User: The target is an integrase from Rhodobacterales.

Target sequence: MGHTATKRLTQHLIAAMRAHRSTGARPVITEAGRVLWRAFIALSRTRSYSSFGPNPISYQEIEAWCRLTRTPLAPHHIEILCALDQEWLRGGADGTPAPRSDLTAAAFDAAIG

Starting minibinder: MSEEDLEEFLEILRDLGIDKYEEIAEWLRKNPGASLEEFMEFLKDRNASFRAYMRELWKTIFEN

Folding the sequences together gives this model.
């Protein structure tokens, strides 16, 4: 996966995250992004907290999730997860609980329009 | 909006398989000085989830 394609997938998923947060609407997610979105939601659900609020998702937590779910992730996918996490933390300063978003046929239909 | 940013925006839309992609691409190329508000008015007949995504993609690509 080239750096340009990694950047595009990152921008897409960040935009999907922001749209979901602002409207509650089902996220618009490409097929390529679905596994990353599900991984992020699962990891965010088990996120640790400190006195300063939610901690970033650690590489150890990502590795554990991949191993336990048998879902291998490439290095560029891990970069994308970290970018999503940083954006989530930036936008969700109120300590929001784990999101409950799932990919559905309706979300796909909305992307197609 | 720079030409590089526009091409990135359009590549994402192509990857998504957006309905009426060519109409959106043509409008953006003919309106390089358009505001987000003008773009959202162009999309007024699309569903809310699509419009919300396009608004945030615009901000992600053209405002950063």

Model: Every structure and outcome here is predicted by a model, with no measurement of binding behind it.

User: What does L57E do in the binder's fourth helix?

Model: It underperforms the starting design in silico by a wide margin. L57 rests against the target's A15, and with glutamate the model finds no reliable binding mode. A charge is probably a poor partner for alanine's methyl group.

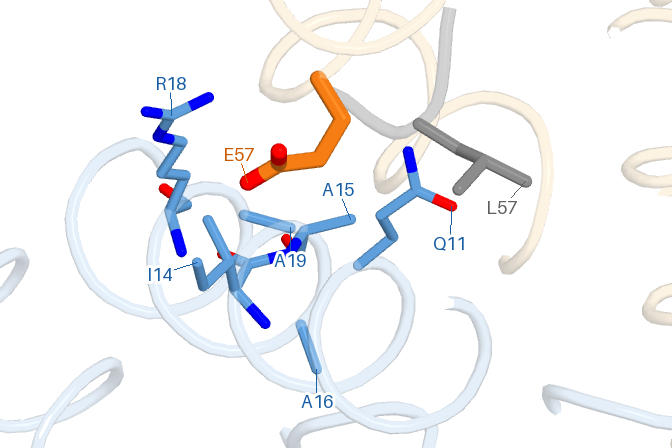
L57E on the earlier pose near target Q11, A15 and R18, with the old side chain gray, the new one orange and target residues blue. These views use one predicted model apiece and draw its polar contacts as dashes; a bond that most other predictions lack is treated as absent in the text.

User: How about N47V with Y53L?

Model: This mutant comes out far behind in the prediction. Loop residue N47 has no lasting contact, but Y53, in helix 4, hydrogen-bonds to target H12 and lies against H12, A15, A16 and V28. The mutant's placement is uncertain. Losing tyrosine is the likelier cause, though the pair cannot establish that.

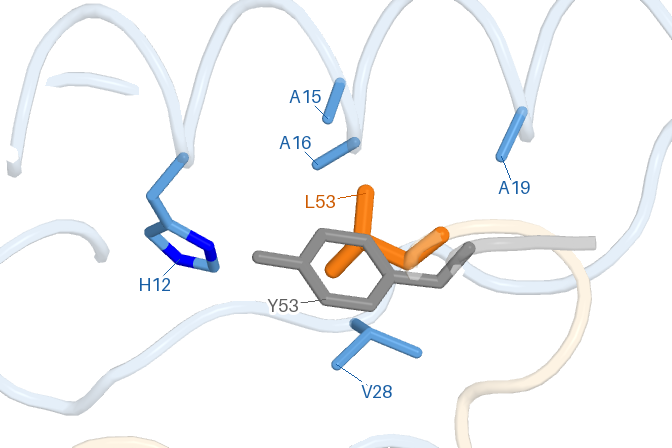
Y53L overlaid on the earlier pose beside target H12, A15, A16 and V28.

User: And R46P with T60F?

Model: Together they underperform badly in silico. R46, in helix 3, makes no consistent contact, while T60, in helix 4, touches target Q11 and hydrogen-bonds to R18. No convincing complex forms. Proline may disturb its helix, and phenylalanine cannot make threonine's hydrogen bond, so either could be responsible.

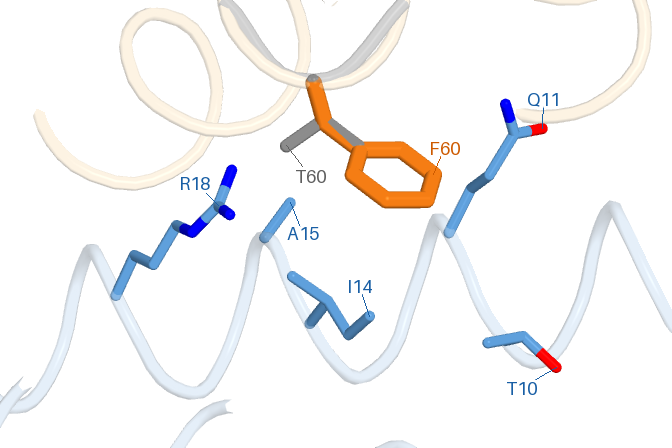
T60F on the earlier pose, with target Q11, I14 and R18.

User: What about D19Y and S49L in the binder's loops?

Model: The prediction puts them far behind, with no dependable pose. D19 has no regular target partner, and S49 only grazes target A25, R26 and V28, so the contacts do not explain the drop.

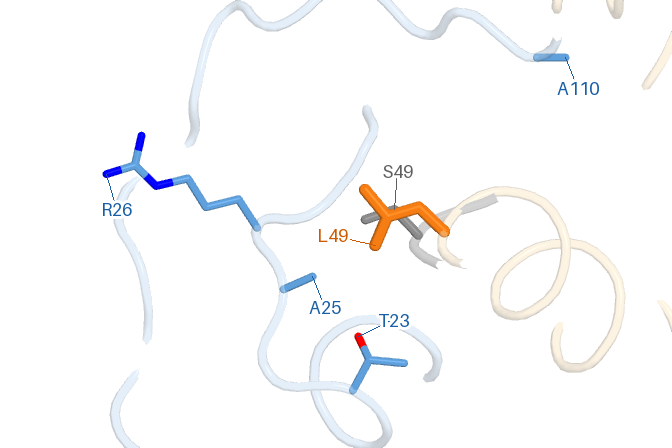
S49L near target T23, A25 and R26.

User: How does Y53H fare?

Model: It underperforms heavily in silico, and the model cannot place it with confidence. Histidine is aromatic and can hydrogen-bond, but it is shorter than tyrosine and perhaps cannot both reach target H12 and cover the neighboring alanines.

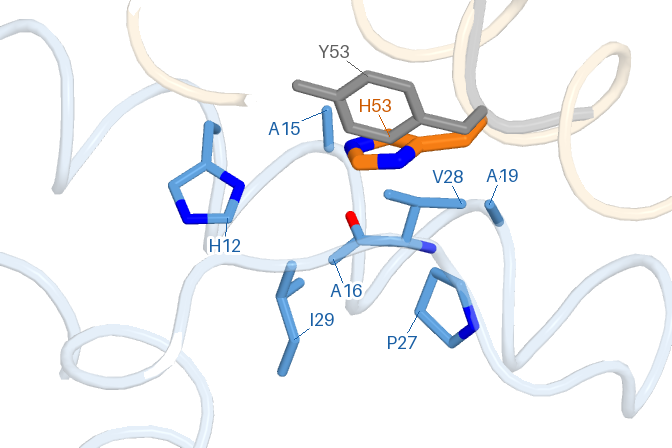
Y53H among target H12, A15, A16 and V28.

User: What happens with L16V in helix 1?

Model: It comes out ahead in the prediction and becomes the baseline. Valine sits against target H12 and T30, just as leucine does. The smaller side chain may fit more comfortably, but the unchanged partners leave the reason open.

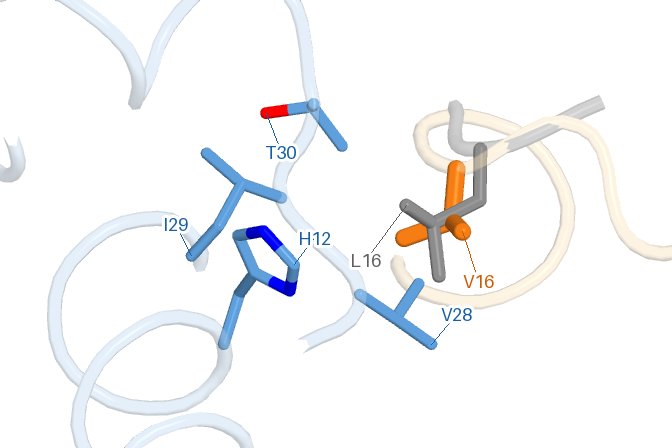
L16V beside target H12, V28 and T30.

User: And F50H, in the loop before helix 4?

Model: This mutant outperforms the baseline by a large margin in silico and takes its place. F50 has no persistent contact, whereas H50 settles against target V28, as does the binder's V16. Closer packing around V28 seems to outweigh the loss of a salt bridge between binder D15 and target R8.

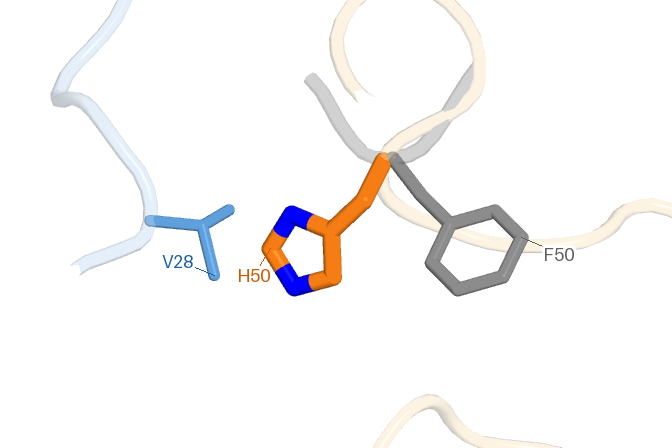
F50H next to target V28.

User: What does Y53F do?

Model: It comes out far behind in the prediction. Phenylalanine keeps the packing against target H12, A15, A16 and V28, and binder I12 and V16 gain contact with H12, but the hydrogen bond to H12 disappears. Since only a hydroxyl is removed, that bond probably matters greatly.

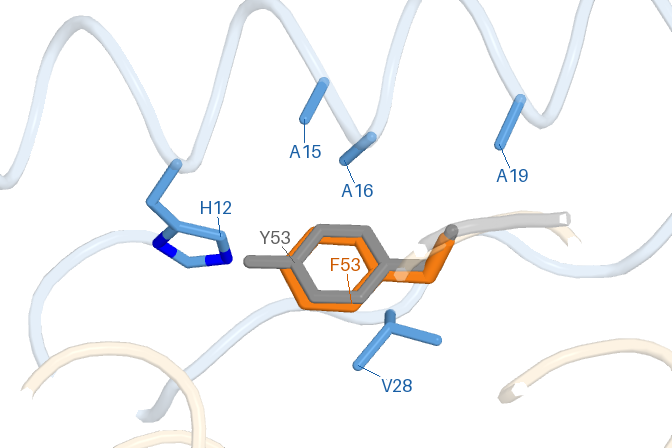
Y53F with target H12, A15, A16 and V28.

User: How about E11D in helix 1?

Model: It is about level in silico, so the baseline stays. E11 leans on target R8, and aspartate forms a salt bridge with it, to no evident benefit.

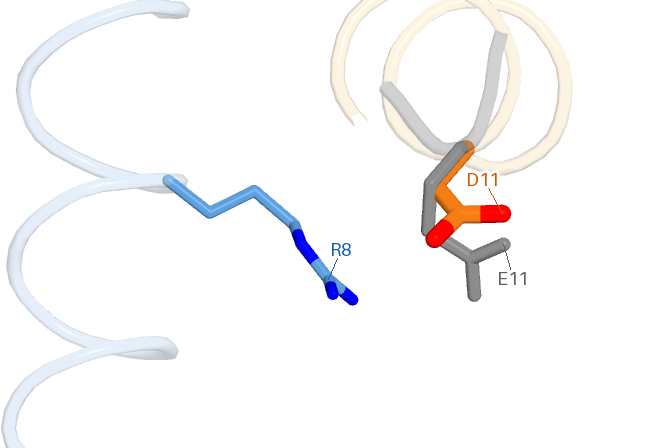
E11D beside target R8.

User: And I12Q with D15V, in the same helix?

Model: The pair underperforms sharply in silico. I12 lies against target R8, and D15 brushes R8 and T30. The mutant adopts a different pose, in which Q12 has no stable partner and V15 meets target G92 and G95 and makes a backbone hydrogen bond to R21. Losing either the nonpolar contact or the negative charge near R8 might unsettle the original arrangement.

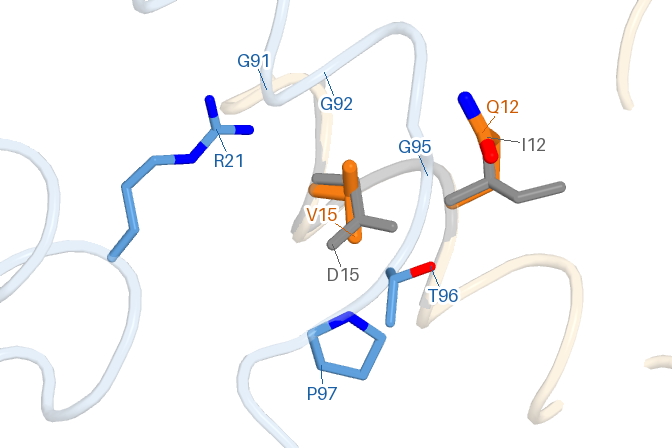
D15V and I12Q, with the old binder overlaid on the new pose near target R21, G92 and G95.

User: What about L57I with I61F?

Model: They land far behind in the prediction. I57 adds target Q11 to leucine's contact with A15, and F61 presses on Q11, which I61 only skims. However, binder E8 loses a salt bridge to target R8. The altered shapes of helix 4 may shift the binder, though neither replacement can be singled out.

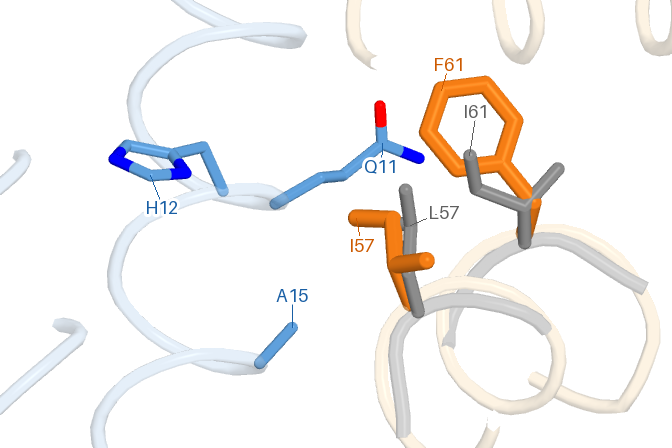
L57I and I61F facing target Q11, H12 and A15.

User: How do E8D and K30R fare together?

Model: They outperform the baseline in silico, and both are carried forward. In helix 1, E8 forms a salt bridge with target R8, while the shorter D8 bridges both K7 and R8 and packs against R8. Binder E4 also pairs with target K7, I12 reaches H12, and L57 reaches Q11. Position 30, in helix 2, has no steady contact before or after, which points to D8 without isolating it.

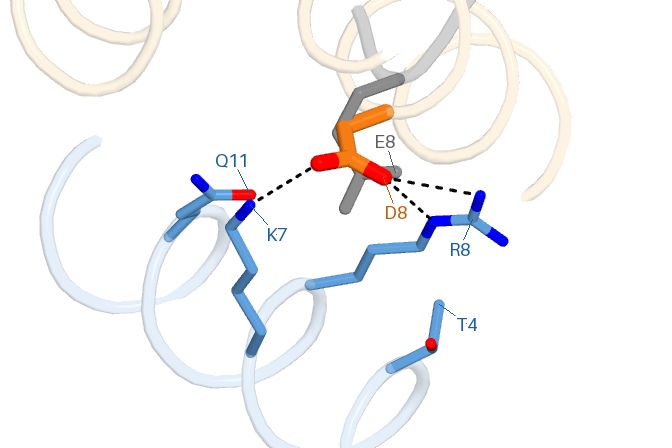
E8D near target T4, K7, R8 and Q11.

User: What does L57N do?

Model: It comes out far behind in the prediction. L57 now touches target Q11 and A15, and asparagine leaves the binder without a trustworthy pose. As asparagine is neutral, this spot seems to need leucine's nonpolar shape, beyond merely avoiding charge.

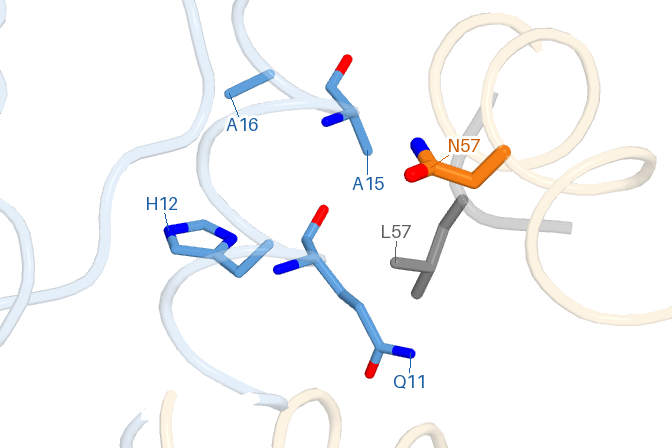
L57N on the earlier pose, facing target Q11 and A15.

User: And E11G?

Model: The prediction shows a near tie, and the baseline stands. Glycine gives up most of the contact with target R8, while binder E7 gains a backbone hydrogen bond to that arginine. The E11 side chain appears dispensable.

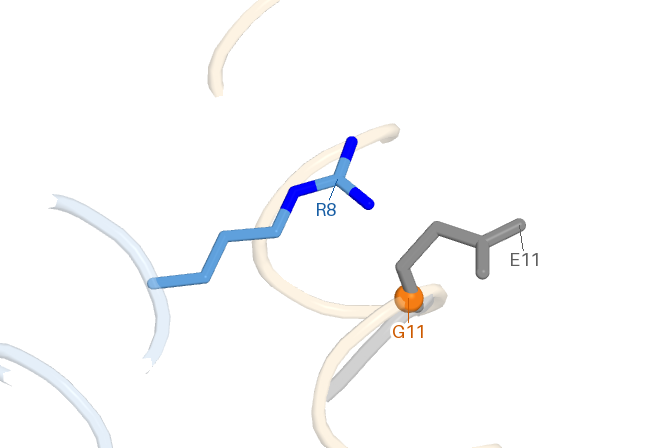
E11G next to target R8.

User: How about E56R in helix 4?

Model: In silico it underperforms severely, with no well-defined complex. E56 lies along target A15, R18 and A19. Arginine adds length and puts a positive charge near R18, so crowding or repulsion is plausible.

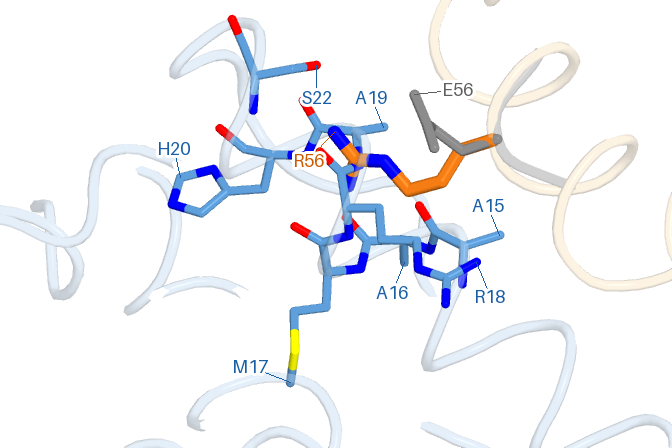
E56R overlaid on the earlier pose near target A15, R18 and A19.

User: What happens with E11W?

Model: It roughly matches the baseline in silico and is not kept. Tryptophan rests on target R8 as glutamate does, suggesting that neither size nor charge matters much here.

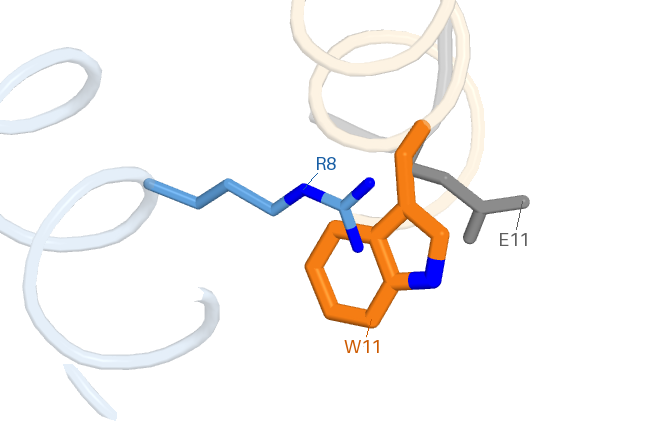
E11W alongside target R8.

User: And D8W with T60D?

Model: This mutant comes out far behind in the prediction and cannot be reliably positioned. Tryptophan cannot make D8's salt bridges to target K7 and R8. Aspartate lacks the methyl and hydroxyl of T60, which packs against target Q11 and I14 and hydrogen-bonds to R18. Either loss could account for the result.

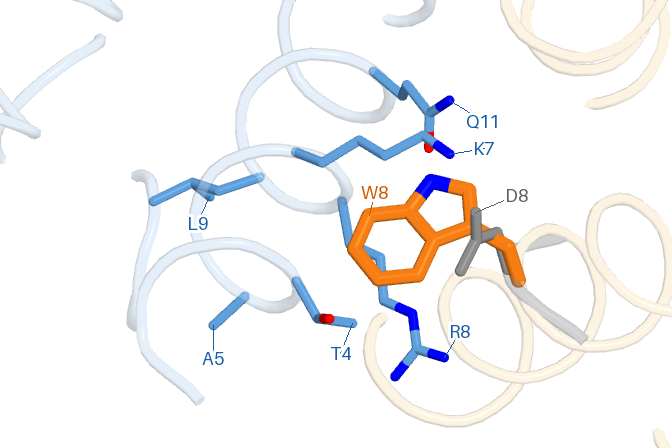
D8W on the earlier pose, with target K7, R8 and Q11.

User: Which design is best overall?

Model: The one carrying E8D, L16V, K30R and F50H. It comes out far ahead of the start in the prediction, with a confidently modelled interface.

Final sequence: MSEEDLEDFLEILRDVGIDKYEEIAEWLRRNPGASLEEFMEFLKDRNASHRAYMRELWKTIFEN

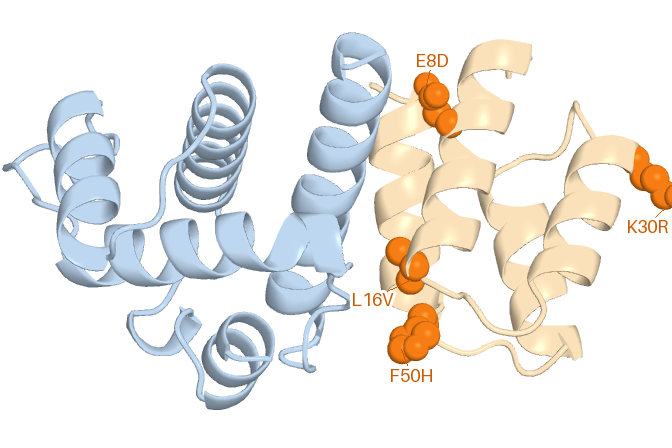
The final complex, with the target pale blue, the binder pale orange and side chains that differ from the start as orange spheres.

User: What does this target want from a binder?

Model: The predictions favor acidic residues on helix 1 facing the target's K7 and R8, supplied by binder E4, E7 and D8, with nonpolar I12 against R8 and H12. Binder position 11 is tolerant. Around target V28 and T30, they favor a compact valine at binder position 16, with histidine at 50 also meeting V28.

On helix 4, they favor Y53 with its hydroxyl bonded to target H12, nonpolar L57 against Q11 and A15, and E56 beside R18. T60, bonded to R18, and I61, on Q11, complete this face, though their replacements appear only in pairs.

The predictions argue against leucine, histidine or phenylalanine at 53, polar side chains at 57 and arginine at 56. Extra contacts alone do not ensure better predicted binding.